# A minibinder on the strands of a Streptomyces beta-Ig-H3/fasciclin protein

The surface this binder covers is a patch of β-strands on a Streptomyces beta-Ig-H3/fasciclin protein, where exposed hydrophobic side chains lie among polar and charged ones. All structures and effects on binding here are computed from models of the interface, and none has been measured.

Target sequence: MRMSRRAAQAALTAAVLGGSMIVTATPAAAATLAPSCVGRMVTQTTDGFDVLLSNKCGYEVSVRVDVSLAPDSPCYVMSKGTSKLYIYHGILGNYTRTINC

Starting 94-residue minibinder: GDEDVIARLRRRHEALIEAGSSDVELVKANENRDYLLVRLPVPSRRERREIRAVARRLPDRVRVHFAADGSVAVVALAEDLARLKRLYARARAA

Structure prediction before any mutation:
């Protein structure tokens, strides 16, 4: 019963649990926010939301959109100067942040 | 009202596309579809508020995003470029 799975995914270095754990949860690396040079525009749509990501960092980044109450986006590897559009369809998910992956 | 804002947004969007502006970028979405991103010149505070108020009336095939620098980004399916007039008209009718 790992009530803090989301918290561990969001902020915590995962602690290794011993014993009889059957759950596939692994120690999560601490999520780090994408650099501020990765711009985002979050827009509500009729059936979800869009995130327009813009890599203005001058170097390649690997980022994903962290979504509450739904799966995150895939990891996007973005060349410098490029943009990526993530389209979420659903009524439960909300944008929370853009994180390194 | 809304009709005027939609018409102005459409005209600005089409003009930038036809001009081949450097503010036009092809972007790929997670659904493996190509979108045309058009950045409009920075609107006034009033225009931004008006555009925001009507953005929800635009069909899903045309989406409006607000950039941190104050500009407005319009994203439409690249395959629908020739049909942009119809997409905006449908938003007005809805």
């Amino acid at each position: 019963m790992r009530m803090s799975r989301r918290a561990a995914q969001a902020a915590l270095t995962a602690a290794v649990l011993g014993g009889s754990m059957i759950v596939t949860a692994t120690p999560a690396a601490a999520a780090t926010l994408a650099p501020s040079c990765v711009g985002r525009m979050v827009t509500q749509t009729t059936d979800g939301f869009d995130v327009l990501l813009s890599n203005k960092c001058g170097y390649e980044v690997s980022v994903r959109v962290d979504v509450s109450l739904a799966p995150d986006s895939p990891c996007y590897v973005m060349s410098k100067g490029t943009s990526k559009l993530y389209i979420y369809h659903g009524i439960l998910g909300n944008y929370t942040r853009t994180i390194n992956c | 009202g809304d009709e005027d804002v939609i018409a102005r947004l459409r005209r600005r969007h089409e003009a930038l596309i036809e001009a081949g502006s450097s503010d036009v970028e092809l972007v790929k979405a997670n659904e493996n579809r190509d979108y045309l991103l058009v950045r409009l010149p920075v609107p006034s505070r009033r225009e931004r508020r008006e555009i925001r108020a009507v953005a929800r009336r635009l069909p899903d095939r045309v989406r409006v995003h607000f950039a941190a620098d104050g500009s407005v980004a319009v994203v439409a399916l690249a395959e629908d470029l020739a049909r942009l007039k119809r997409l905006y008209a449908r938003a007005r009718a809805a």

At the start, the binder's first strand and the loop after it pair with the target backbone at Leu85. Its second, third and fourth strands lay side chains across the target's Met41, Asp50, Leu52, Leu85 and Ile87. Each variant is made from, and compared with, the best design so far, called the current lead.

## The third strand

Relative to the starting design, V64K is predicted to make a poorer binder. The binder's Val64, in the third strand, only grazes the target's Thr43, yet with lysine there the complex cannot be modelled reliably. So slight a contact does not explain the loss. Valine suits β-strands, and a long, charged replacement may unsettle the binder's own fold.

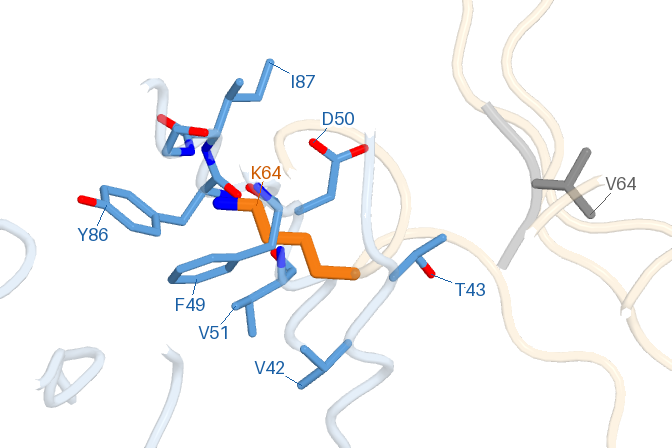
V64K is laid onto the earlier design's pose near the target's Val42, Thr43 and Asp50, with the old side chain gray, the new one orange and target residues blue. The close-ups each come from a single predicted structure, whose polar contacts are dashed; a bond that most other predictions lack is treated as absent in the text.

With R63S present, the binder's hold on the target is expected to loosen. Arg63, on the same binder strand, lies against the target's Asp50 and Ile87 and forms a salt bridge with the aspartate. The serine variant has no dependable placement. Serine is short and neutral, so it probably supplies neither the reach nor the charge, and arginine stays.

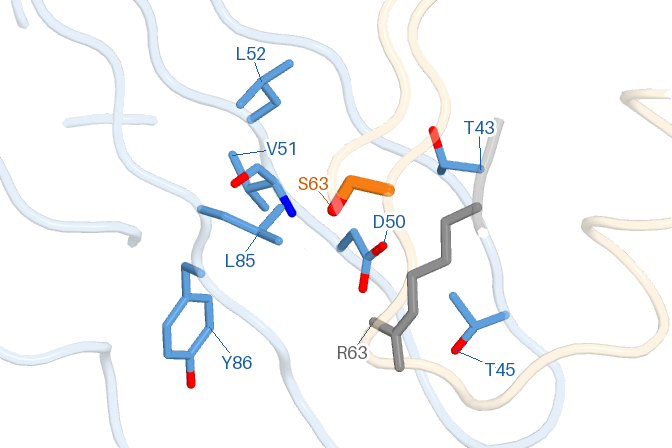
R63S is overlaid on the earlier design's pose, with the target's Thr43, Asp50 and Leu85.

The computed outcome of H65F is a much more stable complex. The binder's His65, also in the third strand, rests on the target's Met41 and Asp50 and hydrogen-bonds to Thr43. Phenylalanine gives up that bond but spreads over Met41, Val42, Thr43, Asp50, Val51, Leu52 and Leu85. The binder's Ala67 and Ala73 lose touch with Met41, apparently a small price for fitting a nonpolar ring into this largely hydrophobic patch. This variant becomes the current lead.

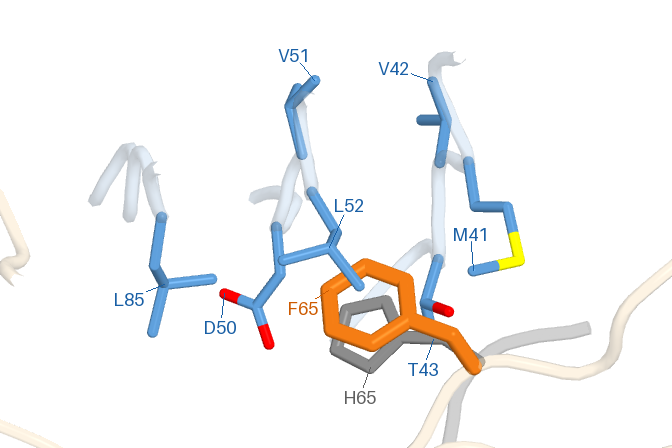
H65F is shown among the target's Met41, Thr43, Asp50, Leu52 and Leu85.

## The central patch and the pairing loop

If F65N is made, the binder is predicted to bind far worse. Where the ring reaches from the target's Met41 across to Leu85, asparagine offers a small polar amide, and no convincing complex emerges. It would likely cover less of the patch and be harder to strip of water. The lead keeps Phe65.

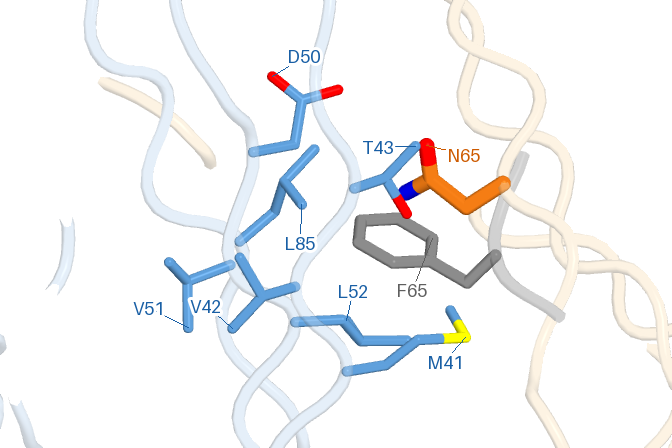
F65N is shown with the target's Met41, Asp50, Leu52 and Leu85.

The N30Y mutation severely compromises predicted affinity. The binder's Asn30, in the loop after the first strand, pairs its backbone with that of the target's Leu85, nestles against Tyr86 and Ile87, and hydrogen-bonds to the Ile87 backbone. With tyrosine, the binder's position becomes uncertain. A compact amide is well suited to bonding along a strand edge, and a bulky ring plausibly cannot fit the same geometry. Asn30 stays.

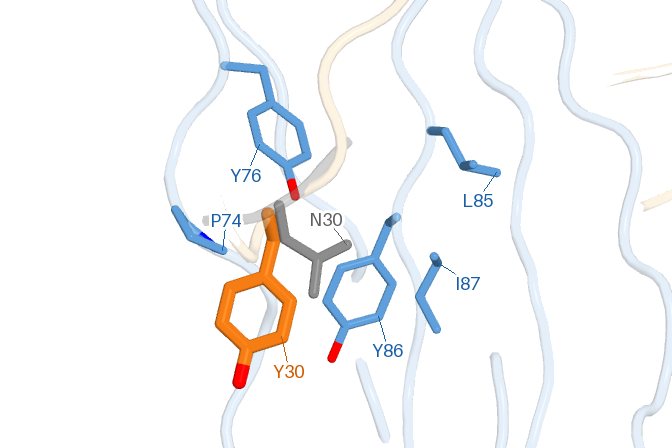
N30Y is shown beside the target's Tyr76, Leu85, Tyr86 and Ile87.

Should the binder carry F65M, its affinity is expected to fall. Methionine still meets the target's Met41 and Leu52, but lacks the ring's contacts with Val42, Thr43, Asp50, Val51 and Leu85. Being hydrophobic seems to be only part of the requirement, since this slim, flexible chain covers less than a flat ring does. The lead is unchanged.

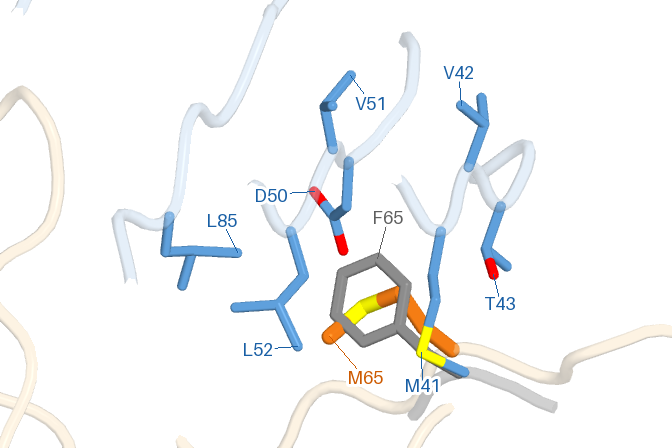
F65M is shown with the target's Met41, Thr43, Leu52 and Leu85.

Compared with the current lead, F65Q gives a far poorer predicted binder. The broad contact made by the binder's Phe65 gives way to a model with no trustworthy arrangement of the two proteins. Glutamine is about as long as methionine and loses more ground, which suggests that polarity is costly here. It is not kept.

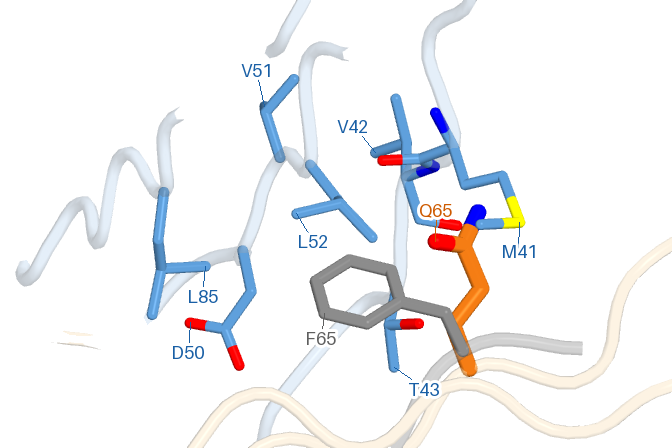
F65Q is laid onto the earlier design's pose, facing the target's Met41, Asp50 and Leu52.

## The second strand and the rim

With L37V in place, the modelled hold on the target loosens. The binder's Leu37, in the second strand, leans on the target's Leu52, and so does valine. The binder's Val27 even gains contact with the target's Lys84 and Leu85. The contacts therefore leave the decline unexplained, though a shorter side chain may fit less snugly. Leu37 is retained.

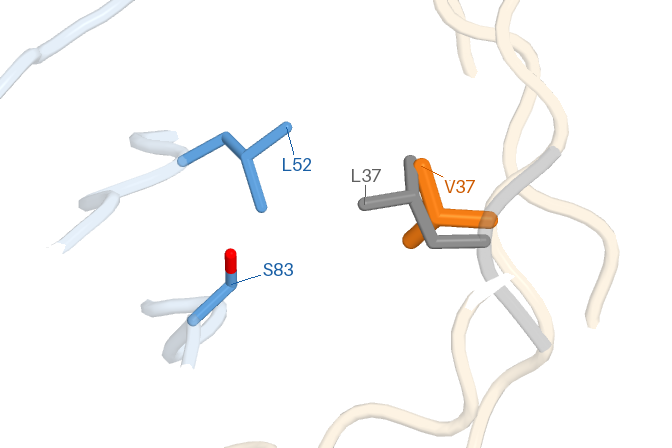
L37V is shown next to the target's Leu52 and Ser83.

The predicted effect of E25Q and V75Y together is to destabilize the complex. The binder's Glu25, in the loop before the first strand, sits against the target's Thr82 and Ser83 and hydrogen-bonds to the serine's side chain and backbone, whereas glutamine merely brushes Ser83. In the binder's fourth strand, Val75 hardly reaches the target's Leu85, while tyrosine rests on it and hydrogen-bonds to Asp50. The binder's Val27 again picks up Lys84 and Leu85. The gains evidently fall short, but neither mutation can be blamed alone, and both are dropped.

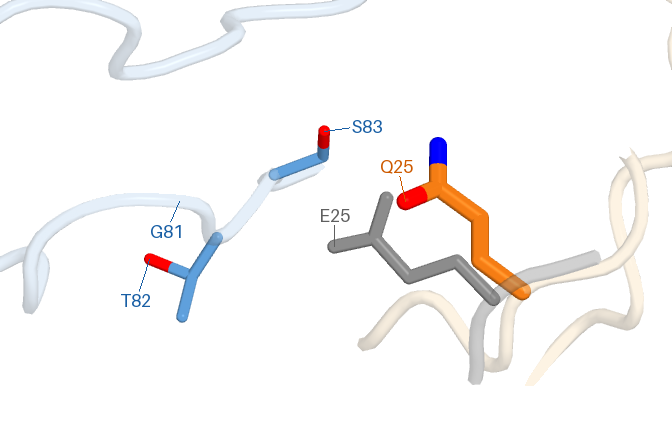
E25Q is shown with the target's Gly81, Thr82 and Ser83.

If L37F is made, the binder is expected to bind about equally well. Phenylalanine keeps leucine's contact with the target's Leu52 and extends to Leu85, and the binder's Val27 once more gains Lys84 and Leu85. There seems to be room for a larger hydrophobic group here, though the added contact brings no clear benefit. The lead keeps Leu37.

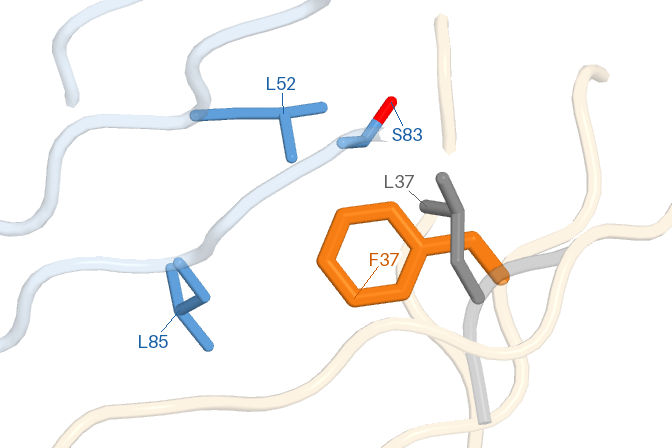
L37F is shown with the target's Leu52, Ser83 and Leu85.

The N32G mutation boosts predicted affinity. Binder position 32, in the second strand just past the pairing loop, makes no lasting contact with the target as either residue, and the backbone hydrogen bond between the binder's Lys28 and the target's Leu85 is actually lost. The contacts do not account for the gain. Glycine may allow a backbone conformation that eases the neighbouring loop. Gly32 joins Phe65 in the current lead.

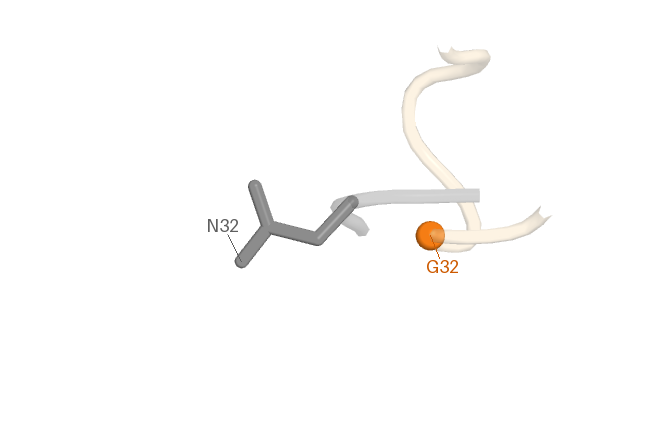
N32G is shown with no target residue close enough to be drawn.

## The central patch and the strand edge

Should the binder carry F65L, its computed affinity falls. Leucine preserves contact with the target's Met41, Thr43, Asp50, Val51 and Leu52 but misses Val42 and Leu85. Around it, the backbone hydrogen bond to Thr43 passes from the binder's Val64 to its Phe66. The binder's Ala29 and Val74 gain the target's Ile87 and Met41 respectively, and its Glu25 leaves Thr82. Leucine appears to have suitable chemistry but too little span, so phenylalanine stays.

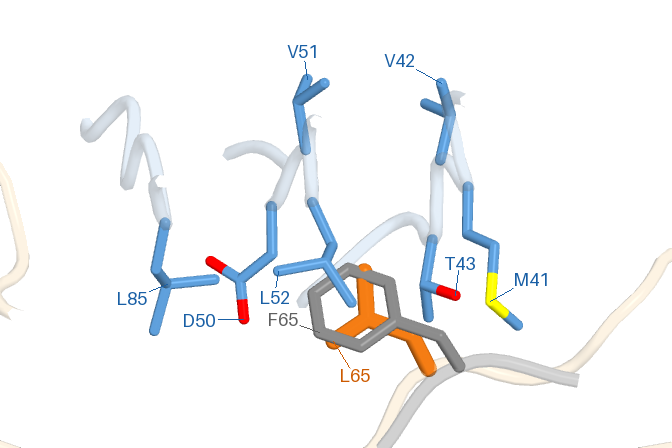
F65L is shown among the target's Met41, Val42, Asp50, Leu52 and Leu85.

Against the current lead, F65L combined with R92A also makes a poorer predicted binder. Leucine here touches the target's Met41, Asp50, Val51 and Leu52, giving up Val42, Thr43 and Leu85. The bond to Thr43 again shifts from the binder's Val64 to Phe66, and its Ala67 and Ala73 return to Met41. Binder position 92, in a loop near the C-terminus, has no steady contact as arginine or alanine. Since F65L alone is unfavorable, it is the likely cause, and neither mutation is carried forward.

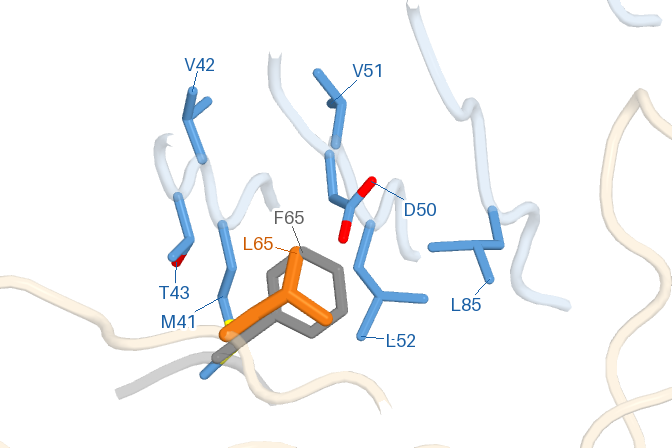
F65L, from the variant with R92A, is shown with the target's Met41, Asp50, Val51 and Leu52.

Provided E25P and V72M are both present, the binder's hold is predicted to tighten. Proline abandons the glutamate's contacts with the target's Thr82 and Ser83, hydrogen bonds included, and position 72 in the binder's fourth strand makes no persistent contact before or after. Along the binder's first strand, however, Val27 gains the target's Lys84 and Leu85, and Lys28 recovers its backbone bond to Leu85. The binder's Leu37 meanwhile leaves Leu52. Proline may stiffen the entry to the first strand, but its share cannot be separated from the methionine's. Both pass into the current lead.

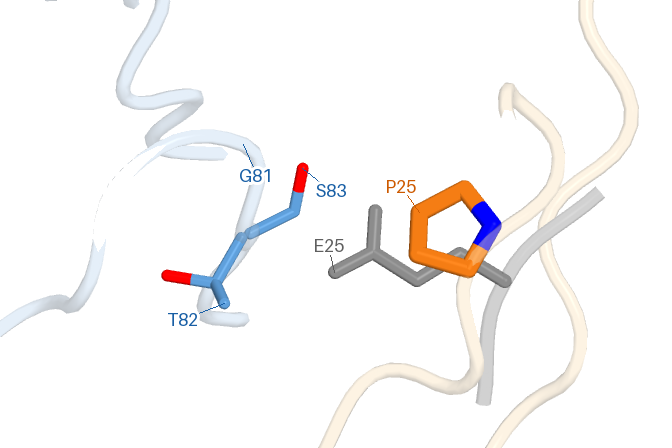
E25P is shown near the target's Gly81, Thr82 and Ser83.

The modelled result of K28I with N30Y is a greatly destabilized complex. In the lead, the binder's Lys28 and Asn30 both pair with the backbone of the target's Leu85, and Asn30 also engages Tyr86 and Ile87. The double variant cannot be placed with any certainty. N30Y alone is very damaging in an earlier lead and could suffice here, leaving the effect of K28I unknown. Neither is kept.

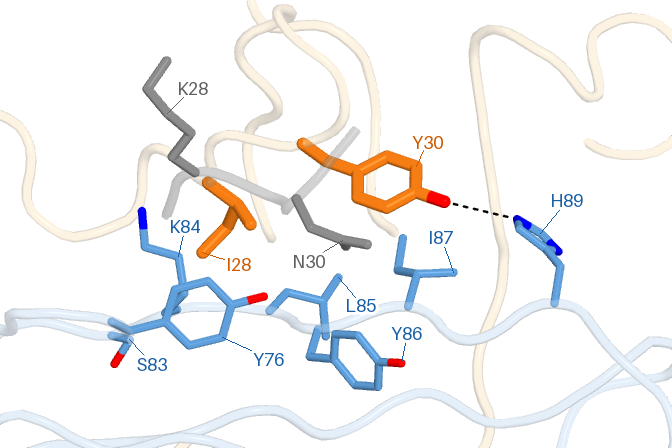
K28I and N30Y are shown along the target's Ser83, Lys84, Leu85, Tyr86 and Ile87.

If P25I and F65V are made, binding is expected to be far worse. Isoleucine just skims the target's Ser83, where proline has no steady contact. Valine reaches only the target's Met41 and Val42, forfeiting the ring's contacts with Thr43, Asp50, Val51, Leu52 and Leu85. The binder's Val27 leaves Lys84 and Leu85, and its Arg63 no longer lies against Asp50. In exchange, the binder's Glu31 and Phe66 backbone hydrogen-bond to the target's His89 and Thr43 respectively, and its Leu37 regains Leu52. An underfilled central patch would fit the other results at position 65, although losing the proline may contribute. The lead stands.

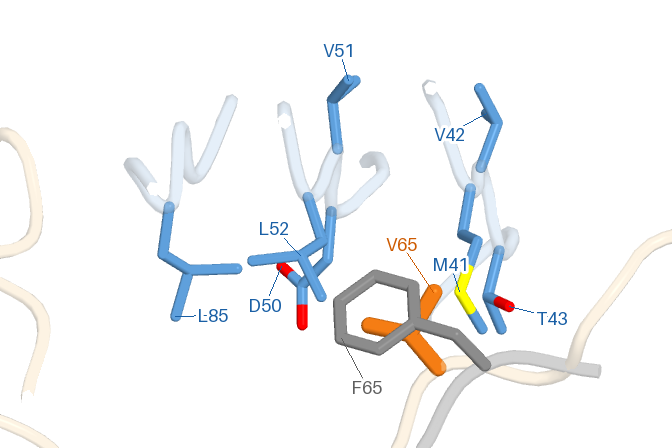
F65V is shown with the target's Met41, Val42, Asp50, Leu52 and Leu85.

Together, the F65Y and F66G mutations sharply compromise predicted affinity. Tyrosine covers the target's Met41, Thr43, Asp50, Leu52 and Leu85 much as phenylalanine does, losing Val51 and adding a hydrogen bond to Asp50. Binder position 66 only grazes Met41 either way, and the binder's Asn30 stops resting against Ile87. These modest shifts hardly explain so large a drop. Burying a hydroxyl may be costly, or glycine may weaken the third strand, and this variant cannot distinguish the two. Both mutations are left out.

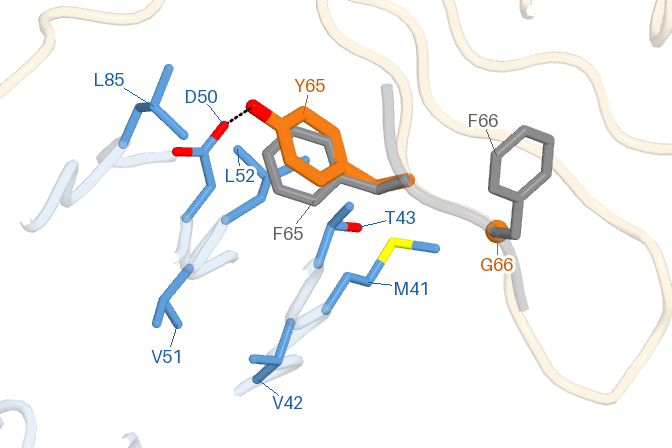
F65Y and F66G are shown with the target's Met41, Thr43, Asp50, Leu52 and Leu85.

## The interface as a whole

The best design overall carries E25P, N32G, H65F and V72M, and is predicted to bind far better than the start.

Its sequence: GDEDVIARLRRRHEALIEAGSSDVPLVKANEGRDYLLVRLPVPSRRERREIRAVARRLPDRVRVFFAADGSMAVVALAEDLARLKRLYARARAA

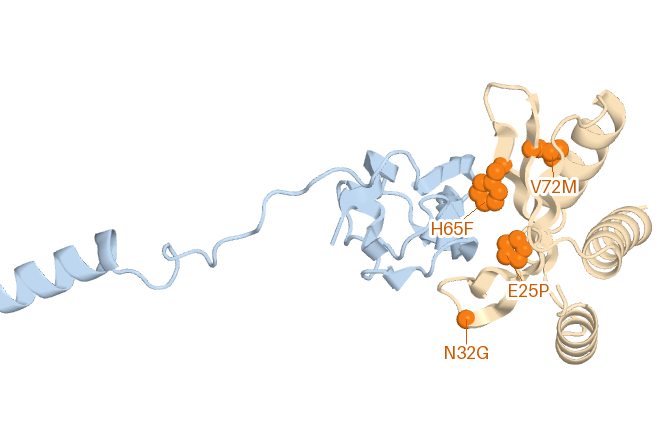
The whole final complex is shown with the target pale blue, the binder pale orange and the side chains that differ from the start as orange spheres.

The predictions favor, above all, a flat nonpolar ring at binder position 65, spanning the target's Met41, Thr43, Asp50, Val51, Leu52 and Leu85. Phenylalanine serves best. Leucine and methionine fall short, and histidine, asparagine and glutamine fall far short. Beside it, the models prefer a long, positive arginine at position 63 to pair with the target's Asp50, and valine over lysine at position 64, whose backbone bonds to Thr43.

They also favor backbone pairing with the target's Leu85 through binder positions 28 and 30, with a compact asparagine at 30 and the binder's Val27, Ala29 and Tyr35 gathered around that leucine. Binder position 37 accepts leucine or phenylalanine more readily than valine. Hydrogen bonds to the target's Ser83 appear dispensable, and residues without steady target contact can still matter, as with the binder's Gly32 and the combination of Pro25 and Met72.

The changes to avoid, by these predictions, are a small or polar residue over the central patch, tyrosine in place of the binder's Asn30, and loss of the arginine that faces the target's Asp50.